An antibody facing an acidic surface has to pair with carboxylates that would otherwise be well solvated by water, while also fitting the nonpolar side chains and exposed backbone between them. This site, on a phage protein from Bacillota, posed that problem. All structures and effects described here were computed, and none was confirmed by experiment.

Target sequence: MEVEKVLIIDELAQDFMHTPKVEQRGRDYILMFDFESESGSYEWTGITFKDVAKYRHTPDNMVNEDMLKAYNAVGIVKMSNWLKEESPIKNDKTYYNHYLIYFDGFGAYEFLGTNFIKGLNL

Starting antibody Fv: VH: EVQLVESGGGLVQPGGSLRLSCAASGFTFSDYIIHWVRQAPGKGLEWVASIKINNGIASYADSVKGRFTISADTSKNTAYLQMNSLRAEDTAVYYCARFPRPYLGLDKKDYWGQGTLVTVSS VL: DIQMTQSPSSLSASVGDRVTITCRASQSISKDVAWYQQKPGKAPKLLIYSARKLQSGVPSRFSGSRSGTDFTLTISSLQPEDFATYYCQQSDALPVTFGQGTKVEIK

Predicted structure:
């Protein structure tokens, strides 16, 4: 399984106090996580994945070597079997990606979606 | 109190084998990643291998891949470095280390063993 | 692999001088960069983690900073006990890599 880092996320290289949280908002999923800011206080940020067909979480003790390749980043899984198997239904030119984010200690979070935006869109 | 103690170093012929041990105490072993770092006489630090204890995933520097194997025995709180097909350039002090993991409020300190000398010489 | 190019390889300075050591990453990486001090015959000791965060028990004269791919360790007023070799380290990606080291000598 080949993983390409598509966005480096400095907040992932910081201390986390809480388990990452996932909320569904319509067709979108918001992955939220805290981090230790420069001042030492804990702040929240997130990533919104657009038009998500499927979501899954793998606990940290169940991750595989390939999932670790997304460390400190949003990754795209190339030639994804999961994306191929799910074959999201389409009637247009919408491209789906298999997104992967690894949180050391909390495991892997994966989304079959069309795009992502860094930041909280609450 | 956190301690890491290496053992198993010594003099070995080229092509020979050694097994290093890293006995850990004072922390929950399965929560961490154990690293081996070596330093040749008069040279800088070189990362050799790591193991994610909670699931056994191992990683290696290219210089040792295929020759060295890192493993762990959680029942003994001990990590191992099996070194095969040793070469003169493997001569070094070998440290085991626990790098900081600054999330979940875990201890942010690094811990290193005292080092064990491996000499590869005919 | 991510190379950490550390400079200078050595320097001489007087007590009280400001000392600056730089590591450049070979590509864009996160803030997962550390600085270590090592004295002869001893294991390395962590000074700075996450590019800028001072480890507990380390004197405040040590500081770290980042500008793009350049990471810097600064000693604001060099003390006799700071005579050592310093290494940067990235843990952003495997393999973990260290800079080549900077030997700090007191004049």
């Amino acid at each position: 399984m080949e993983v390409e880092k598509v966005l480096i996320i400095d907040e992932l290289a910081q201390d986390f106090m809480h388990t990452p949280k996932v909320e569904q908002r319509g067709r979108d999923y918001i992955l939220m996580f805290d981090f230790e800011s420069e001042s030492g206080s804990y702040e929240w940020t997130g990533i919104t994945f657009k038009d998500v067909a499927k979501y899954r979480h793998t606990p940290d003790n169940m991750v595989n070597e390939d999932m670790l390749k997304a460390y400190n980043a949003v990754g795209i899984v190339k030639m994804s079997n999961w994306l191929k198997e799910e074959s999201p239904i389409k009637n247009d030119k919408t491209y789906y990606n298999h997104y992967l984010i690894y949180f050391d200690g909390f495991g892997a979070y994966e989304f079959l979606g069309t795009n992502f935006i860094k930041g909280l869109n609450l | 109190e956190v301690q890491l103690v290496e053992s198993g170093g010594g003099l070995v012929q080229p092509g020979g084998s050694l097994r290093l041990s890293c006995a850990a105490s004072g922390f929950t072993f399965s929560d961490y990643i154990i690293h081996w770092v070596r330093q040749a006489p008069g040279k800088g630090l070189e990362w050799v291998a790591s193991i994610k204890i909670n699931n056994g995933i191992a990683s290696y520097a290219d210089s040792v891949k295929g020759r060295f194997t890192i493993s762990a025995d959680t029942s003994k709180n001990t990590a191992y470095l099996q070194m095969n097909s040793l070469r003169a350039e493997d001569t070094a002090v070998y440290y085991c280390a626990r790098f900081p993991r600054p999330y979940l409020g875990l201890d942010k300190k690094d811990y290193w063993g005292q080092g064990t000398l491996v000499t590869v010489s005919s | 692999d991510i190379q950490m190019t550390q400079s200078p390889s050595s320097l001489s300075a007087s007590v009280g001088d400001r000392v600056t050591i730089t590591c450049r990453a070979s590509q864009s990486i996160s803030k997962d960069v550390a600085w270590y001090q090592q004295k002869p015959g001893k294991a390395p000791k962590l000074l700075i983690y996450s590019a800028r965060k001072l480890q507990s028990g380390v004197p405040s004269r040590f500081s770290g900073s980042r500008s793009g791919t350049d990471f810097t360790l600064t000693i604001s007023s060099l003390q006799p006990e700071d005579f050592a070799t310093y290494y940067c380290q990235q843990s952003d990606a495997l393999p973990v890599t260290f800079g080549q080291g900077t030997k700090v000598e007191i004049k």

Residues are numbered sequentially along each chain. Binder residues are marked HC (heavy chain) or LC (light chain), and unmarked residues belong to the target. In the starting model, CDR-H2 lay against D60 through L68, and CDR-H3 met D15, F16 and D104 through F106. The light chain reached K5, D10, Q14, E36, E38, Y71 and N72. This design served as the first lead.

In the first step, HC N54R was introduced into CDR-H2 and was predicted to be neutral for binding. The asparagine had hydrogen-bonded to D60 and rested against N61, whereas arginine kept only the N61 contact. Nearby, HC K52 exchanged its L68 contact for a salt bridge with D104, and such rearrangements may have offset the loss. The lead was unchanged.

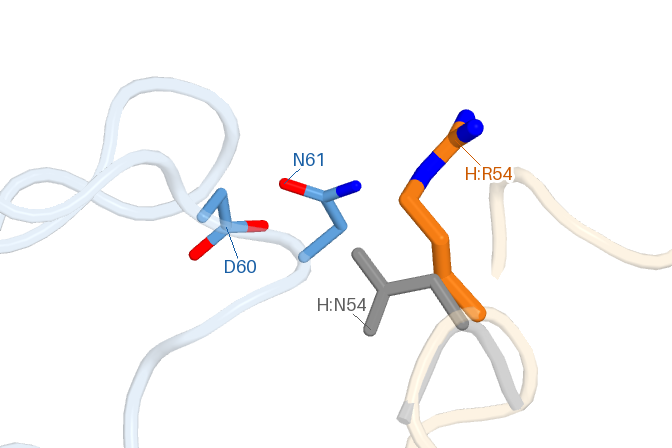
HC N54R is shown beside D60 and N61, with the old side chain gray, the new one orange and target residues blue. Here and below, any dashes link polar atoms that lie close in one sampled model; the text counts only contacts that most of the models share.

When HC Y103I + LC S30N was compared with the current lead, the predicted advantage lay heavily with the lead. The tyrosine, in CDR-H3, had contacted F16, D104 and G105 while its backbone bonded to D15. The serine, in CDR-L1, had hydrogen-bonded to N72. The variant could not be placed reliably. A β-branched isoleucine may have suited the loop poorly, but the two effects were not separated.

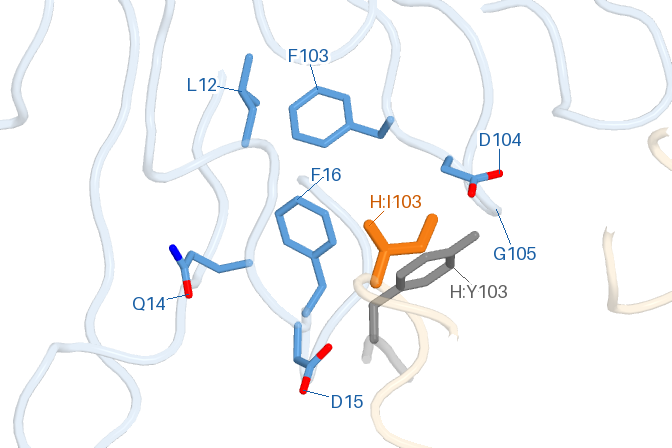
HC Y103I is shown with nearby D15, F16, D104 and G105.

As a result of HC K52L, much predicted affinity was lost. This CDR-H2 lysine had formed a salt bridge with D60 and lain against L68, and no dependable complex emerged without it. Leucine offers hydrocarbon but no charge, so this single mutation suggested that pairing with D60 mattered.

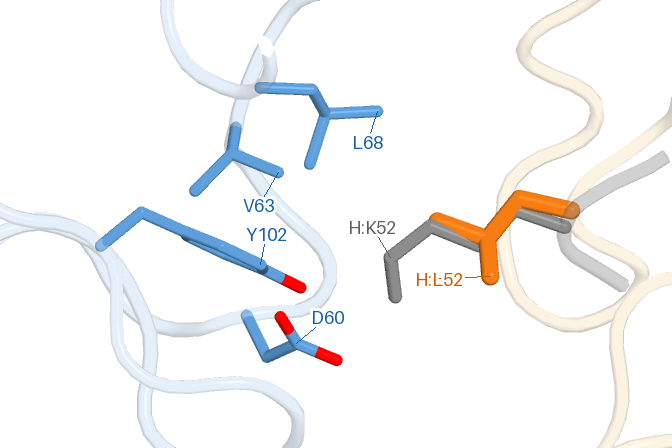
HC K52L is shown among D60, V63, L68 and Y102.

The next variant, HC Y103G + HC L104P, had stronger predicted binding than the current lead. Glycine gave up the tyrosine's packing but preserved the backbone bond to D15. The leucine had touched F106 and made a backbone bond to F16; proline, which has no amide hydrogen, instead rested on F16 and M17. HC R101 also gained a salt bridge with D60. A flexible residue beside a rigid one may have seated the loop better, and both were carried forward.

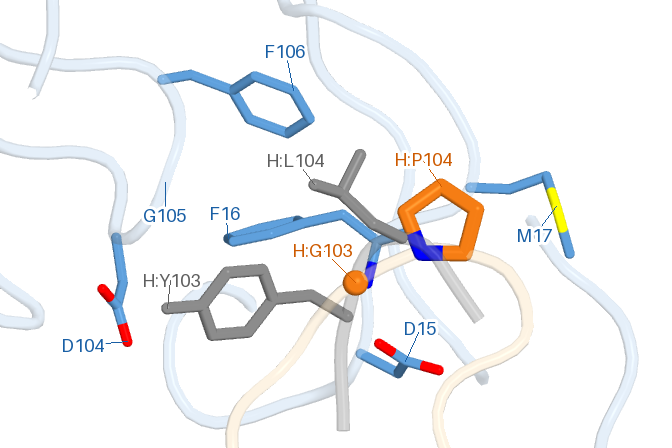
HC Y103G + HC L104P is shown with D15, F16, M17 and F106.

Against the target, HC K52D + HC N54Q + HC R101K was predicted to perform far worse than the current lead. All three original residues had engaged D60, and the arginine had also paired with D104. No credible arrangement was found. Placing an aspartate near D60 probably created repulsion, although the other mutations could have contributed.

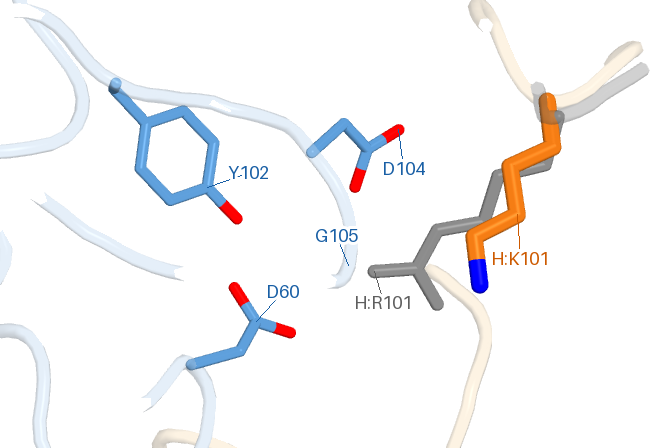
HC R101K, laid onto the earlier design's pose, is shown near D60, Y102 and D104.

Taken as a pair, HC R101N + LC D92F appeared in the prediction to disfavor binding strongly. The arginine had bridged D60 and D104, while the CDR-L3 aspartate had paired with K5 and hydrogen-bonded to N72. Neither replacement could form a salt bridge. The complex could no longer be modelled with confidence, and either mutation might have been responsible.

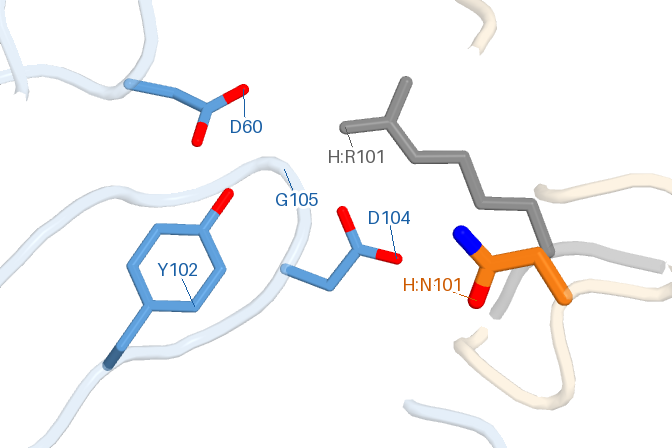
HC R101N, laid onto the earlier design's pose, is shown near D60, D104 and G105.

Introduced into CDR-H3, HC R101L + HC P104M was a predicted setback. Leucine touched Y71 in place of the two salt bridges, and methionine lay against G105 rather than F16 and M17. The bond from HC G103 to D15 also disappeared. The loop seemed to have loosened its hold on D15 through M17, with no new charge pair to compensate.

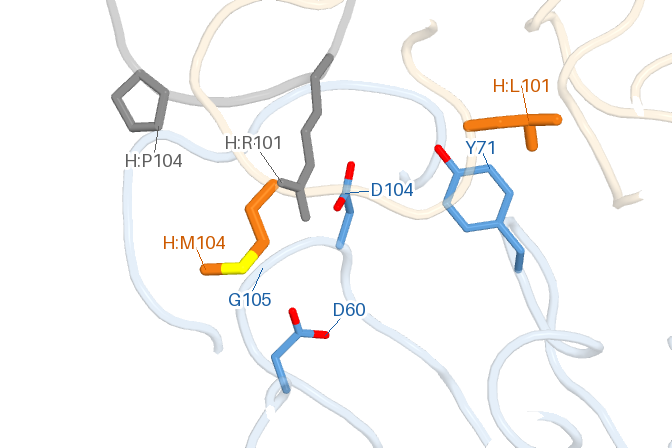
HC R101L + HC P104M is shown near D60, Y71, D104 and G105, with the old binder laid onto the new pose.

The comparison of LC D32I + LC K53Y with the current lead favored the lead by a wide computed margin. The CDR-L1 aspartate had hydrogen-bonded to N72, and the CDR-L2 lysine had paired with E36. The variant's position on the target was uncertain, plausibly because the replacements could not reproduce these polar links.

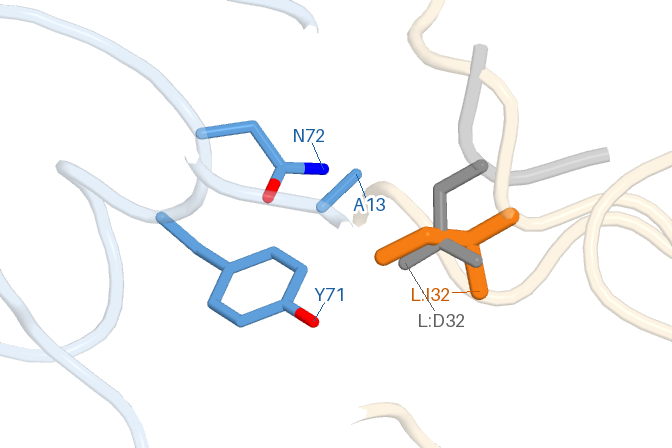
LC D32I is shown beside A13, Y71 and N72.

With HC N54K + HC G103H, predicted affinity fell. Lysine kept the N61 contact but lost the bond to D60. Histidine bonded to the backbone of D104 and touched G105, but the bond to D15 was gone. Because arginine at HC position 54 had been tolerated with a similar loss, the histidine was the likelier cause.

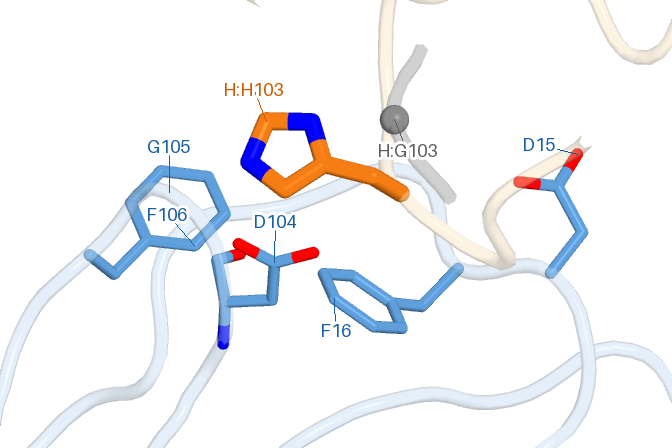
HC G103H is shown among D15, F16, D104 and G105.

For LC S30F + LC R52E + LC S91R, modelled binding was far weaker than that of the current lead. LC S30 had bonded to N72, LC R52 had paired with E38, and LC S91 had only grazed Y71. No reliable complex resulted. Glutamate may have repelled E38, and the two bulky replacements may have crowded the interface.

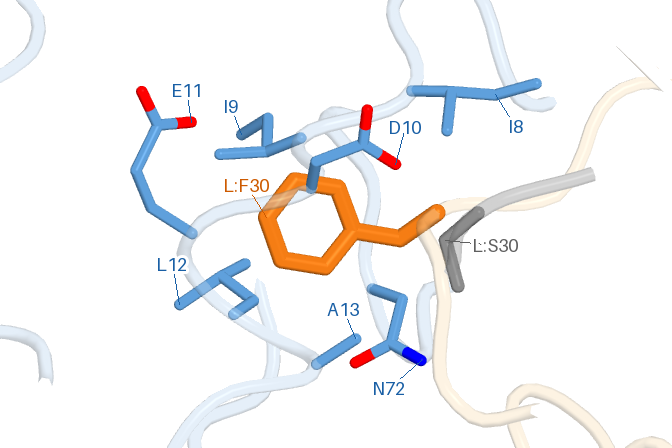
LC S30F, laid onto the earlier design's pose, is shown near I8, D10, A13 and N72.

The HC P102K form was predicted to perform better than the current lead. Proline had touched F16 and D104. Lysine ran along A13, Q14, D15 and F16 and hydrogen-bonded to Y71, although HC R101 lost its bridge to D60. A long chain with a polar tip apparently suited this spot, and the variant became the lead.

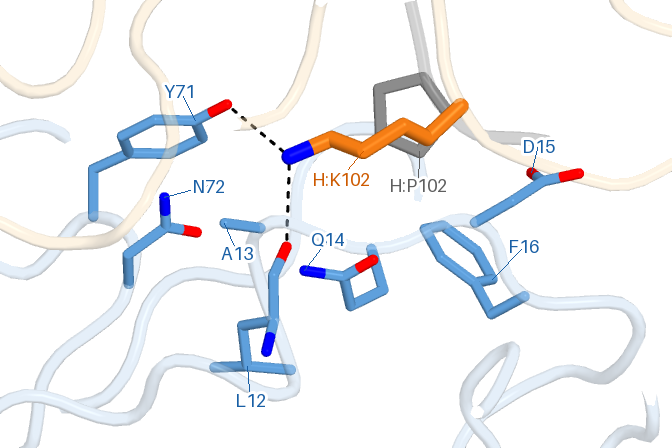
HC P102K is shown with A13, Q14, D15, F16 and Y71.

Together, HC N55R + LC D92L appeared to disfavor binding in the model. Arginine retained the asparagine's contacts with N61 and the V63 backbone and added M62. Leucine touched I8 but gave up the salt bridge with K5. The bonds from HC N54 to D60 and from LC S30 to N72 also vanished, so the new packing probably did not repay the polar losses.

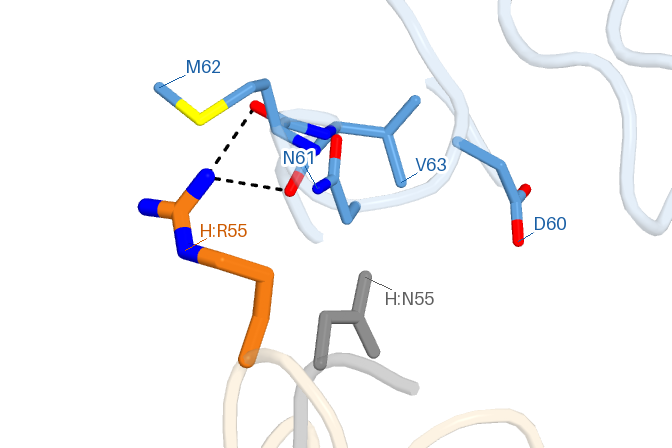
HC N55R is shown beside D60, N61, M62 and V63.

Introduced into CDR-L1, LC I29L was a neutral change for predicted binding. Both isomers only brushed I8 and D10, leaving little to gain or lose. The current lead was retained.

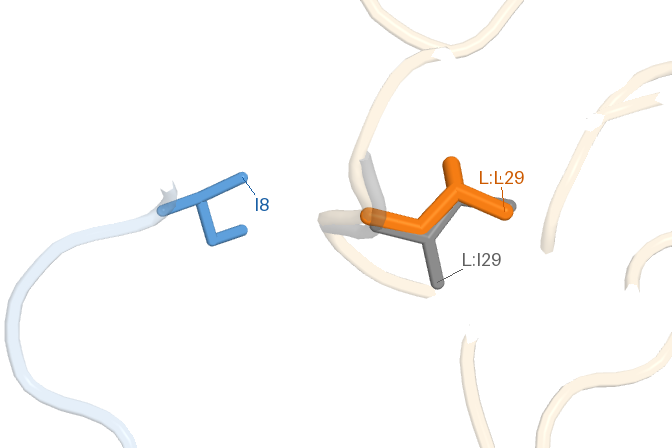
LC I29L is shown near I8.

When HC R101V + HC K102R + LC K31T was set against the current lead, the predicted advantage went to the variant. Valine made no lasting contact, but the new arginine took over the salt bridge with D104. It kept the lysine's contacts and added hydrogen bonds to N72 and the backbone of L12 and A13. Threonine lost the bridge to E38, kept the backbone bond to D10 and bonded to Q14. The guanidinium group, with its several donors, plausibly drove the gain, though no variant isolated it. All three mutations were kept.

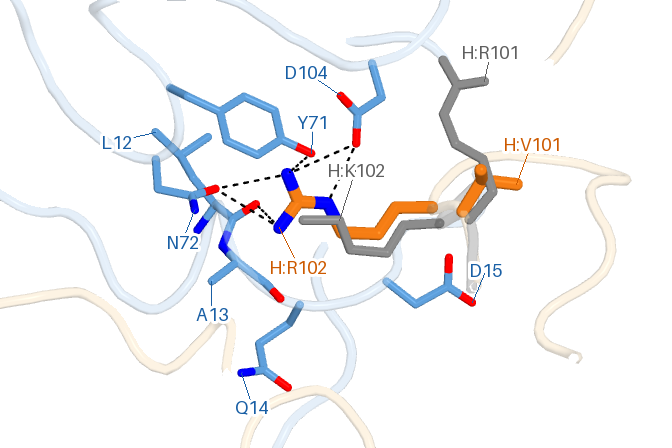
HC K102R + HC R101V is shown with L12, A13, Y71, N72 and D104.

As a result of HC P104W + LC I29Y + LC D92Y, predicted affinity dropped sharply. The proline had by now nestled against F16, M17, H18 and F106, the isoleucine had been peripheral, and the aspartate had bound K5 and N72. The model gave no trustworthy placement. Three large aromatic residues may have exceeded the available space, besides removing a charge pair.

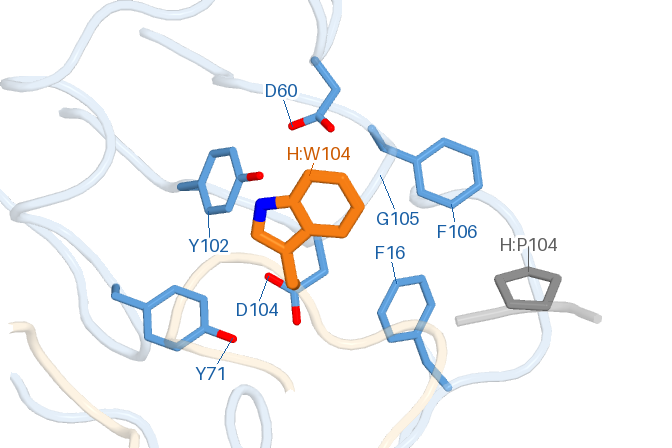
HC P104W, laid onto the earlier design's pose, is shown near F16, D104, G105 and F106.

The best design overall therefore carried HC R101V + HC P102R + HC Y103G + HC L104P + LC K31T. It was predicted to bind far better than the starting antibody, through a confidently modelled interface.

Final design: VH: EVQLVESGGGLVQPGGSLRLSCAASGFTFSDYIIHWVRQAPGKGLEWVASIKINNGIASYADSVKGRFTISADTSKNTAYLQMNSLRAEDTAVYYCARFPVRGPGLDKKDYWGQGTLVTVSS VL: DIQMTQSPSSLSASVGDRVTITCRASQSISTDVAWYQQKPGKAPKLLIYSARKLQSGVPSRFSGSRSGTDFTLTISSLQPEDFATYYCQQSDALPVTFGQGTKVEIK

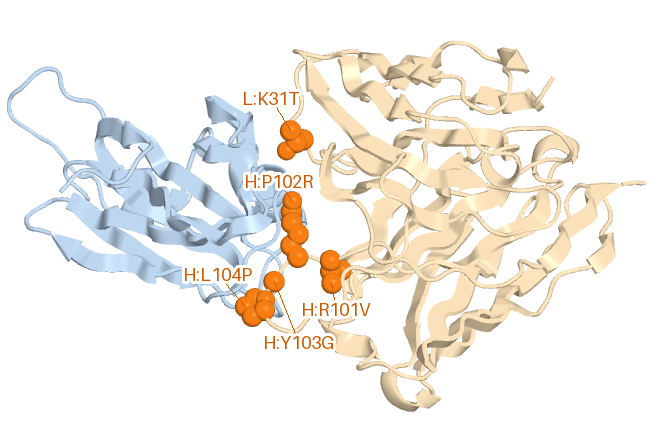
The final complex is shown with the target pale blue, the binder pale orange and the side chains that differ from the start as orange spheres.

The predictions favored a long, positive side chain at HC position 102, with arginine reaching D104, Y71, N72 and the L12–A13 backbone at once. In that setting HC position 101 needed no charge. They also favored compact HC G103 and HC P104 against D15 through H18, and HC K52 opposite D60, supported by HC N54, HC N55 and the nonpolar HC I57. On the light chain, the favored design kept polar LC S30 and LC D32 at N72, LC T31 at D10 and Q14, LC K53 at E36, LC R66 at D10 and LC D92 at K5.

The predictions argued against removing the charge at HC position 52. Less certainly, because these mutations came in combinations, they disfavored acidic residues facing the target's carboxylates, bulky replacements for HC G103 or HC P104, and hydrophobic replacements for the light chain's polar contacts.